Design review of a nanobody against the S4 RNA-binding domain of uS4

The target is the S4 RNA-binding domain of small ribosomal subunit protein uS4 from Bifidobacterium longum subsp. infantis.

Target sequence: TRLDNLVLRAGFARTTAQARQFVVHRHILVDGNIVDRPSYRVKPGQTIQVKAKSQTMVPFQIAAEGV

Starting nanobody, numbered sequentially rather than by an antibody scheme: EVQLVESGGGVVQPGGSLRLSCAASGFTSSNDDSYWYRQAAGIERELIASITSSGSIKYVDSVKGRFTISRDNSENTMYLQMNSLRAEDTGLYYCARKFKLYLAPGSPNYVDVQYWGQGTLVTVSS

A model of the two together, with the target as the first chain:
């Protein structure tokens, strides 16, 4: 499944366009490593996360889970 | 928005105690795993304690018997009680929470989604 779609579904972003921007701007980690390609295919069992500093120091909105 | 807010850090003498808290907001799930990490200067961030959604608890050897992880689901908060603190415990302490995002309804396939707090500084100085 594409990384940008998972960023959206996880509640990190409110729109697909925002999710892609978060990925391109290197805010997203997969298994602890920066992945900046929105089309990256995340495998089952991998972990996605926003960089800890990005969650509070970047003005981008991190949407709550539950859309 | 989802936020994890750590508190309880500070300056303490060797042998002292601190209780760290990690309050979650914008997120209401009982099916997540919770973690404490720490990072000392010049060292990679290390996992030190975990508690699963089912209540299974693990510690790294360096903190066993001194640190206790717990959580209060009614307050959506987890805690790290740190006793018998030593200089080597100095560092930035982070909480993290991880939940499963299933790829399709009924599917066993999932990815983990992890949130971090900003960290709370613990300084143990003689």

All structures and binding effects described here are computed predictions, not experimental results.

The first mutant carries L101Y, Y102W and Y115I, all in CDR3, and it scores far below the starting design, which remains the baseline. In that design, the binder's Leu101 rests against target Arg9 and Ala10, and its Tyr102 makes a backbone hydrogen bond to the same arginine. Binder Tyr115 hydrogen-bonds to the backbone of target Ala10 and lies against target Phe12. The mutant cannot be placed reliably on the target, so its contacts are unknown. All three mutations affect residues around the end of one target helix, and their effects cannot be separated here.

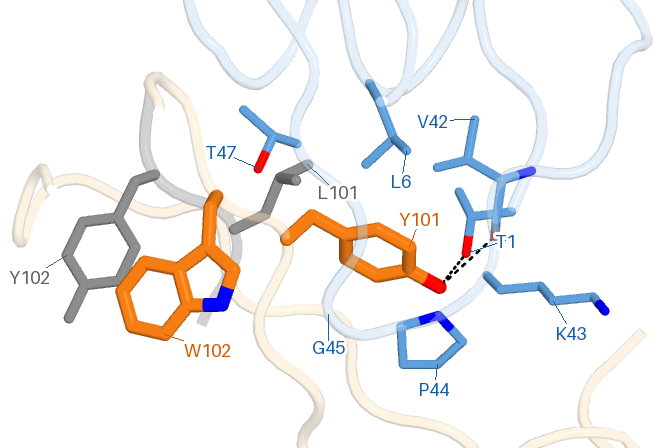
L101Y and Y102W near target Leu6, Pro44 and Thr47, with the previous binder overlaid on the new pose, old side chains in gray, new ones in orange and target residues in blue. The close-ups each come from a single predicted structure, whose polar contacts are dashed; some don't hold up in repeat predictions, and the text doesn't count them.

D112E lengthens an acidic side chain in CDR3, and predicted binding is essentially unchanged. Binder Asp112 pairs backbone to backbone with target Gln46 and Ile48, while resting on Thr47 of the target strand. Glutamate keeps all of this and adds a hydrogen bond to that threonine, as other contacts come and go elsewhere. Because the pairing uses main-chain atoms, it probably has little need for a particular side chain. The baseline keeps Asp112.

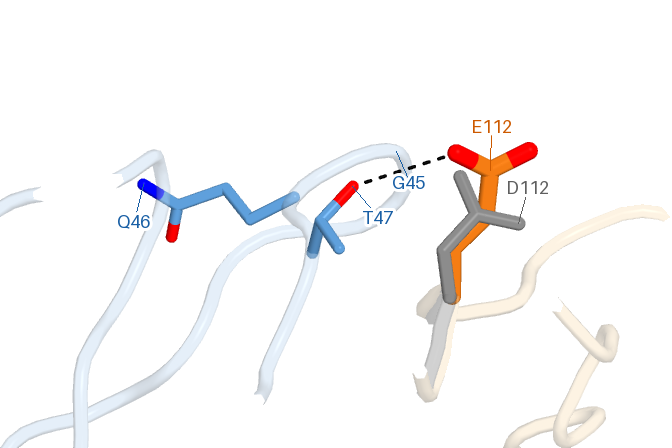
D112E beside target Gly45, Gln46 and Thr47.

L101W is strongly disfavored by the calculation and is not kept. Leucine fits against the helical target residues Arg9 and Ala10, whereas the tryptophan mutant has no dependable binding arrangement. This single substitution shows that a change at binder position 101 is enough to upset the modelled complex. A plausible reading is that the site suits the shape of leucine and cannot take a large, rigid ring, which would also fit the earlier mutant containing Tyr101.

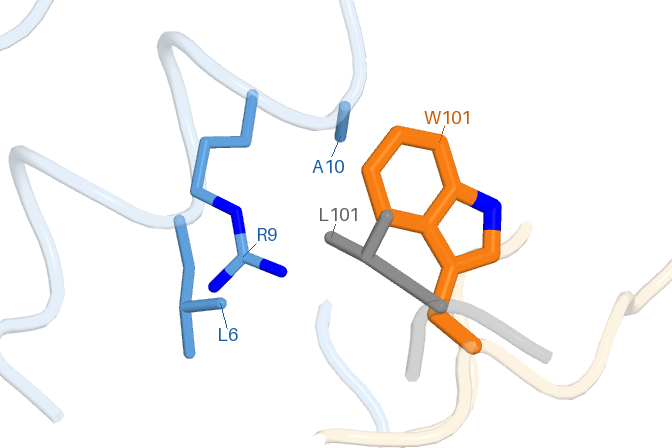
L101W with target Leu6, Arg9 and Ala10.

With D112W, the design scores about level with the baseline, which stays in place. The binder shifts, but tryptophan retains the backbone pairing with target Gln46 and Ile48 and the contact with target Thr47. The residue that is so disruptive at binder position 101 is thus tolerated at 112, suggesting that this side chain has room to spare and that its negative charge is dispensable.

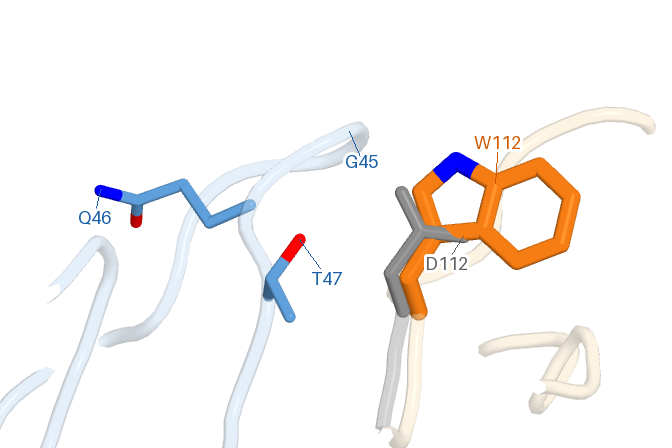
D112W alongside target Gly45, Gln46 and Thr47.

The next mutant combines S30D in CDR1 with N109D and Q114W in CDR3, and the predicted effect is slightly positive. Binder residue 30 has no lasting target contact in either form, and residue 109 touches target Pro44 in both. Binder Gln114 pairs with the backbone of target Ile48 and lies against target Gln49. Tryptophan preserves these contacts and also reaches target Thr47. Alternate residues of a strand point the same way, so a broad ring can cover both. That may help, but the pose moves, some contacts elsewhere are lost, and no mutation is isolated. All three enter the baseline.

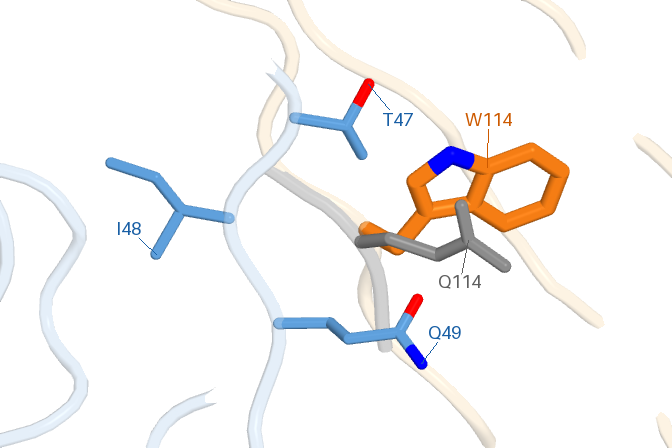
Q114W next to target Thr47, Ile48 and Gln49.

Predicted binding is reduced by the CDR3 combination L103T, V111T and D112I. In the baseline, binder Leu103 contacts target Leu6 and Pro44, while its threonine replacement only grazes target Thr1 and Arg9. Binder Val111 touches target Leu6 and Ile48, and threonine keeps only the latter. Binder Ile112 maintains the contacts that aspartate makes. The likeliest cost is the loss of nonpolar cover over target Leu6, although isoleucine cannot be cleared of a share. A new salt bridge from binder Glu1 to target Arg14 in the shifted pose does not make up the difference, and the mutant is dropped.

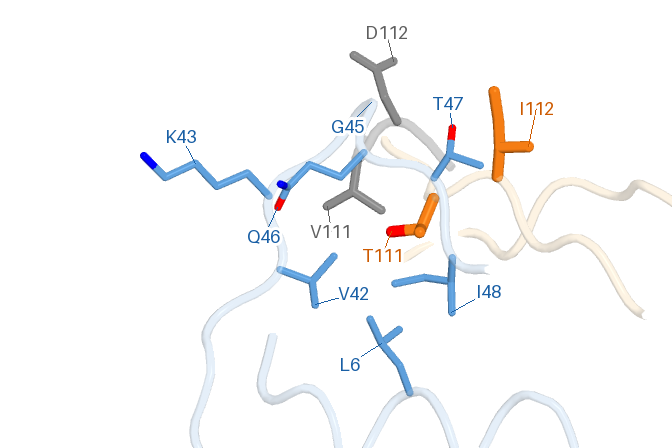
V111T and D112I among target residues including Leu6, Gln46, Thr47 and Ile48.

A mutant with L103E, W114Y and Y115G, again in CDR3, is expected to be a much weaker binder. It yields no trustworthy pose, so any explanation rests on the old contacts. Glutamate puts a charge where leucine meets the nonpolar target residues Leu6 and Pro44. Tyrosine offers a smaller ring to target Thr47 and Gln49, and glycine removes the side chain that engages target Ala10 and Phe12. The first and last changes are chemically the most drastic, but any could contribute. None is carried forward.

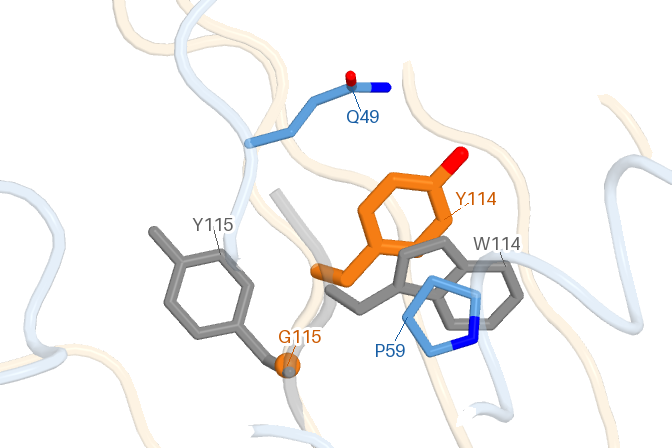
W114Y and Y115G with target Gln49 and Pro59, the previous binder superimposed on the new pose.

F99Y adds a hydroxyl to a CDR3 ring, and its predicted effect is neutral. Neither phenylalanine nor tyrosine makes a persistent target contact here. The pose adjusts so that binder Glu1 forms a salt bridge with target Arg14 and binder Val2 meets target Gly11, with no net benefit. The baseline is retained.

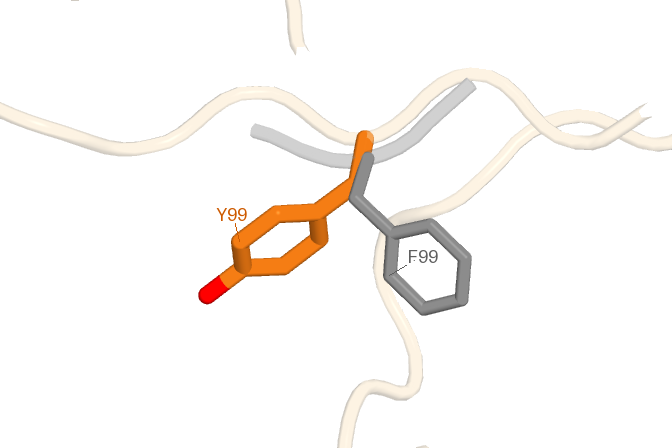
F99Y, with the previous binder overlaid on the new pose and no target residue close enough to draw.

Combining F99Y with the CDR1 mutations N31D and D32Y leaves predicted binding about the same. Neither CDR1 position holds a target contact before or after. This time binder Tyr99 reaches target Ala10 and hydrogen-bonds to its backbone, while binder Asp112 loses its contact with target Thr47. An added hydrogen bond need not yield a net gain, since polar groups give up water to form it. This mutant is not adopted.

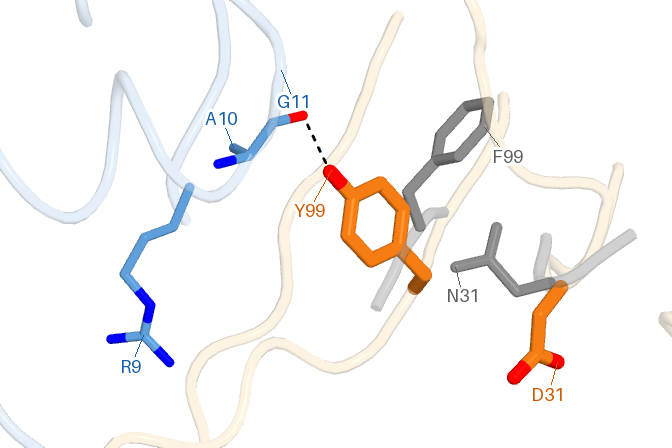
F99Y and N31D with target Arg9, Ala10 and Gly11, the previous binder laid over the new pose.

The combination of the reversion D30S with D32Y and W114E is neither favored nor disfavored by the calculation. Binder residue 30 still has no stable contact, but Tyr32 now lies against target Ile62 and Glu65 and hydrogen-bonds to the latter. Binder Glu114 keeps the contacts of tryptophan, extends the backbone pairing to target Val50 and hydrogen-bonds to target Gln49. As the pose moves, binder Leu103 leaves target Leu6, and binder Tyr115 loses its bond to target Ala10. Gains and losses may cancel, and position 114 evidently need not be aromatic. The baseline stands.

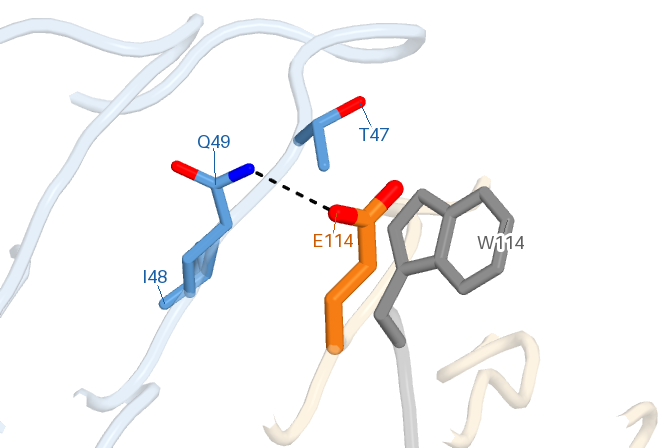
W114E beside target Thr47, Ile48 and Gln49.

With N31D, F99Y and D112T together, predicted binding is improved, and this mutant becomes the baseline. Binder residue 31 remains without a steady partner. Binder Tyr99 gains a hydrogen bond to the backbone of target Ala10, while binder Tyr115 gives up its own and gains contact with target Val50. The shifted pose also brings binder Glu1 and Val2 to target Arg14 and Gly11, respectively. Binder Thr112 has the same contacts as aspartate. Threonine favors an extended backbone and may steady the strand pairing, although this comparison alone cannot assign the gain to it.

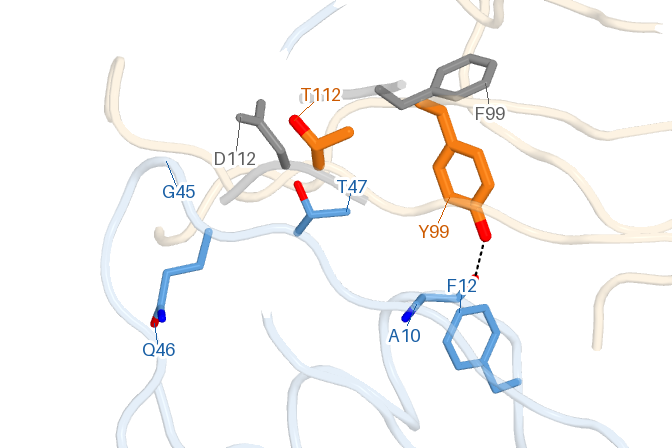
D112T and F99Y with target Ala10, Phe12, Gly45, Gln46 and Thr47.

The CDR3 mutant L101V, D109N and W114E scores far below the baseline and is discarded. Beforehand, binder Leu101 touches target Leu6, Arg9 and Ala10, binder Asp109 meets target Pro44, and binder Trp114 engages target Ile48 and Gln49. Afterward, the binder's placement is too uncertain to give contacts. Asn109 and Glu114 have each appeared in designs with a defined pose, so suspicion falls on L101V, without proof. Valine is shorter and branches closer to the backbone, and may fail to reach the target helix. Taken with the aromatic substitutions, this suggests that the site needs leucine's shape as well as its hydrophobicity.

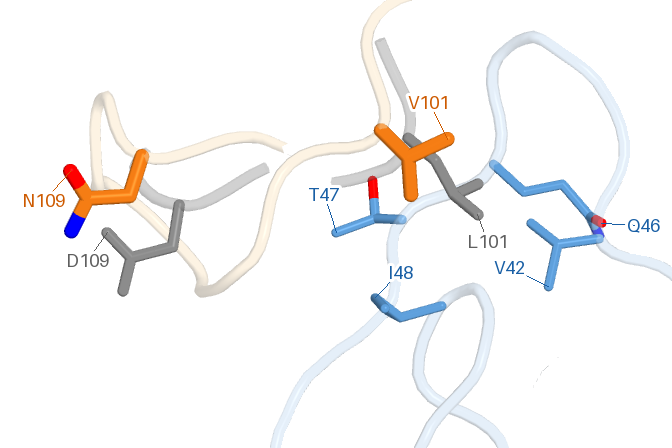
L101V and D109N with target Val42, Gln46, Thr47 and Ile48, the previous binder superimposed on the new pose.

For S34M in CDR1, the predicted effect is negative, and serine stays. Neither side chain contacts the target consistently, so direct contacts do not explain the result. Elsewhere, binder Glu1, Val111 and Trp116 lose interactions with target Arg14, Ile48 and Gln49, respectively, while binder Tyr37 and Val113 gain others. The larger methionine may act indirectly, by altering how the binder's loops sit.

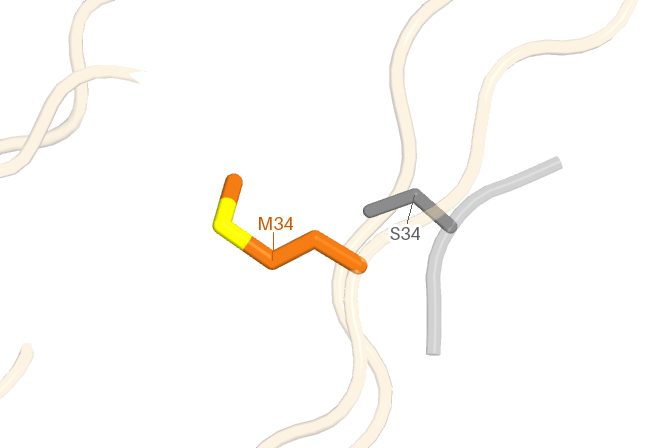
S34M, with no target residue near enough to be shown.

Y99D scores roughly even with the baseline. Aspartate loses the tyrosine's hydrogen bond to target Ala10, and the binder shifts, releasing target Gly11 and picking up contacts with target Thr56 and Glu65. The bond from position 99 therefore appears dispensable, consistent with the neutral result for F99Y alone. Tyr99 is kept.

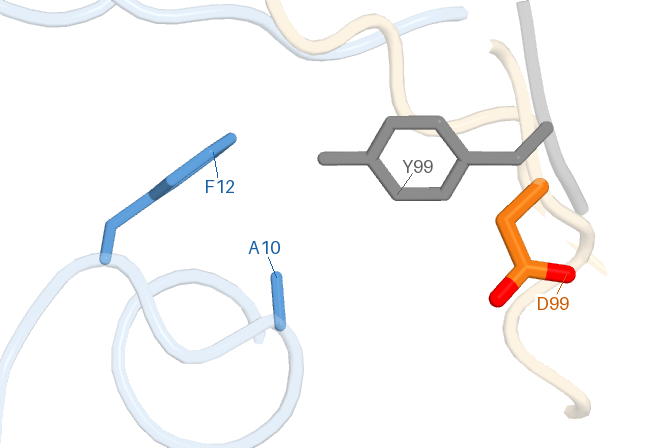
Y99D near target Ala10 and Phe12.

D32Y on its own is favored by the calculation and joins the baseline. Neither residue at this CDR1 position holds a target contact, and binder Leu103 loses touch with target Leu6, so the contacts do not account for the gain. The mutation also appears in two earlier neutral combinations, so its value may depend on context. The new design differs from the neutral N31D, D32Y and F99Y mutant only by having threonine at 112, which indirectly supports a benefit from D112T in this background.

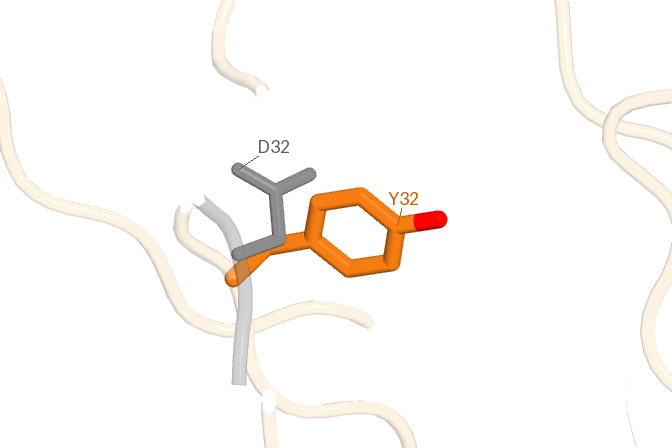
D32Y, with no target residue within drawing distance.

This design is the best overall, carrying S30D, N31D, D32Y, F99Y, N109D, D112T and Q114W. It is expected to be a much stronger binder than the starting nanobody, though its interface is predicted with only moderate confidence.

Final sequence: EVQLVESGGGVVQPGGSLRLSCAASGFTSDDYDSYWYRQAAGIERELIASITSSGSIKYVDSVKGRFTISRDNSENTMYLQMNSLRAEDTGLYYCARKYKLYLAPGSPDYVTVWYWGQGTLVTVSS

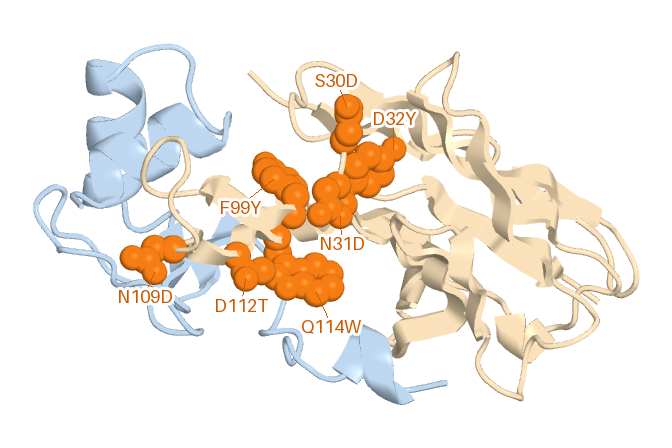
The final complex, with the target in pale blue, the binder in pale orange and side chains that differ from the start as orange spheres.

The predictions favor a binder whose CDR3 runs along the target's strand, with the backbones of binder residues 110, 112 and 114 bonding to target Gly45, Gln46 and Ile48. Side chains at 112 and 114 can vary without breaking this pairing. Threonine is the best-supported choice at 112. Tryptophan at 114 covers target Gln49, although glutamate is tolerated in one combination.

Beside the strand, the predictions favor well-fitted nonpolar side chains. The clearest preference is for leucine at binder position 101, against target Leu6, Arg9 and Ala10. In the final model, binder Leu103 covers target Pro44, binder Val111 meets target Leu6, and binder Val113 and Tyr115 lie against target Phe12. Support for these is less direct, since Val113 is never varied and the others change only in combinations. Away from the contacts, Tyr32 is favored in the final background, while position 99 is permissive.

The calculations argue against aromatic residues and probably valine at 101, polar replacements at 103 and 111, loss of the ring at 115, and methionine at 34. Extra hydrogen bonds and salt bridges around the edge bring no consistent predicted gain, so preserving the backbone pairing and the nonpolar contacts beside it comes first.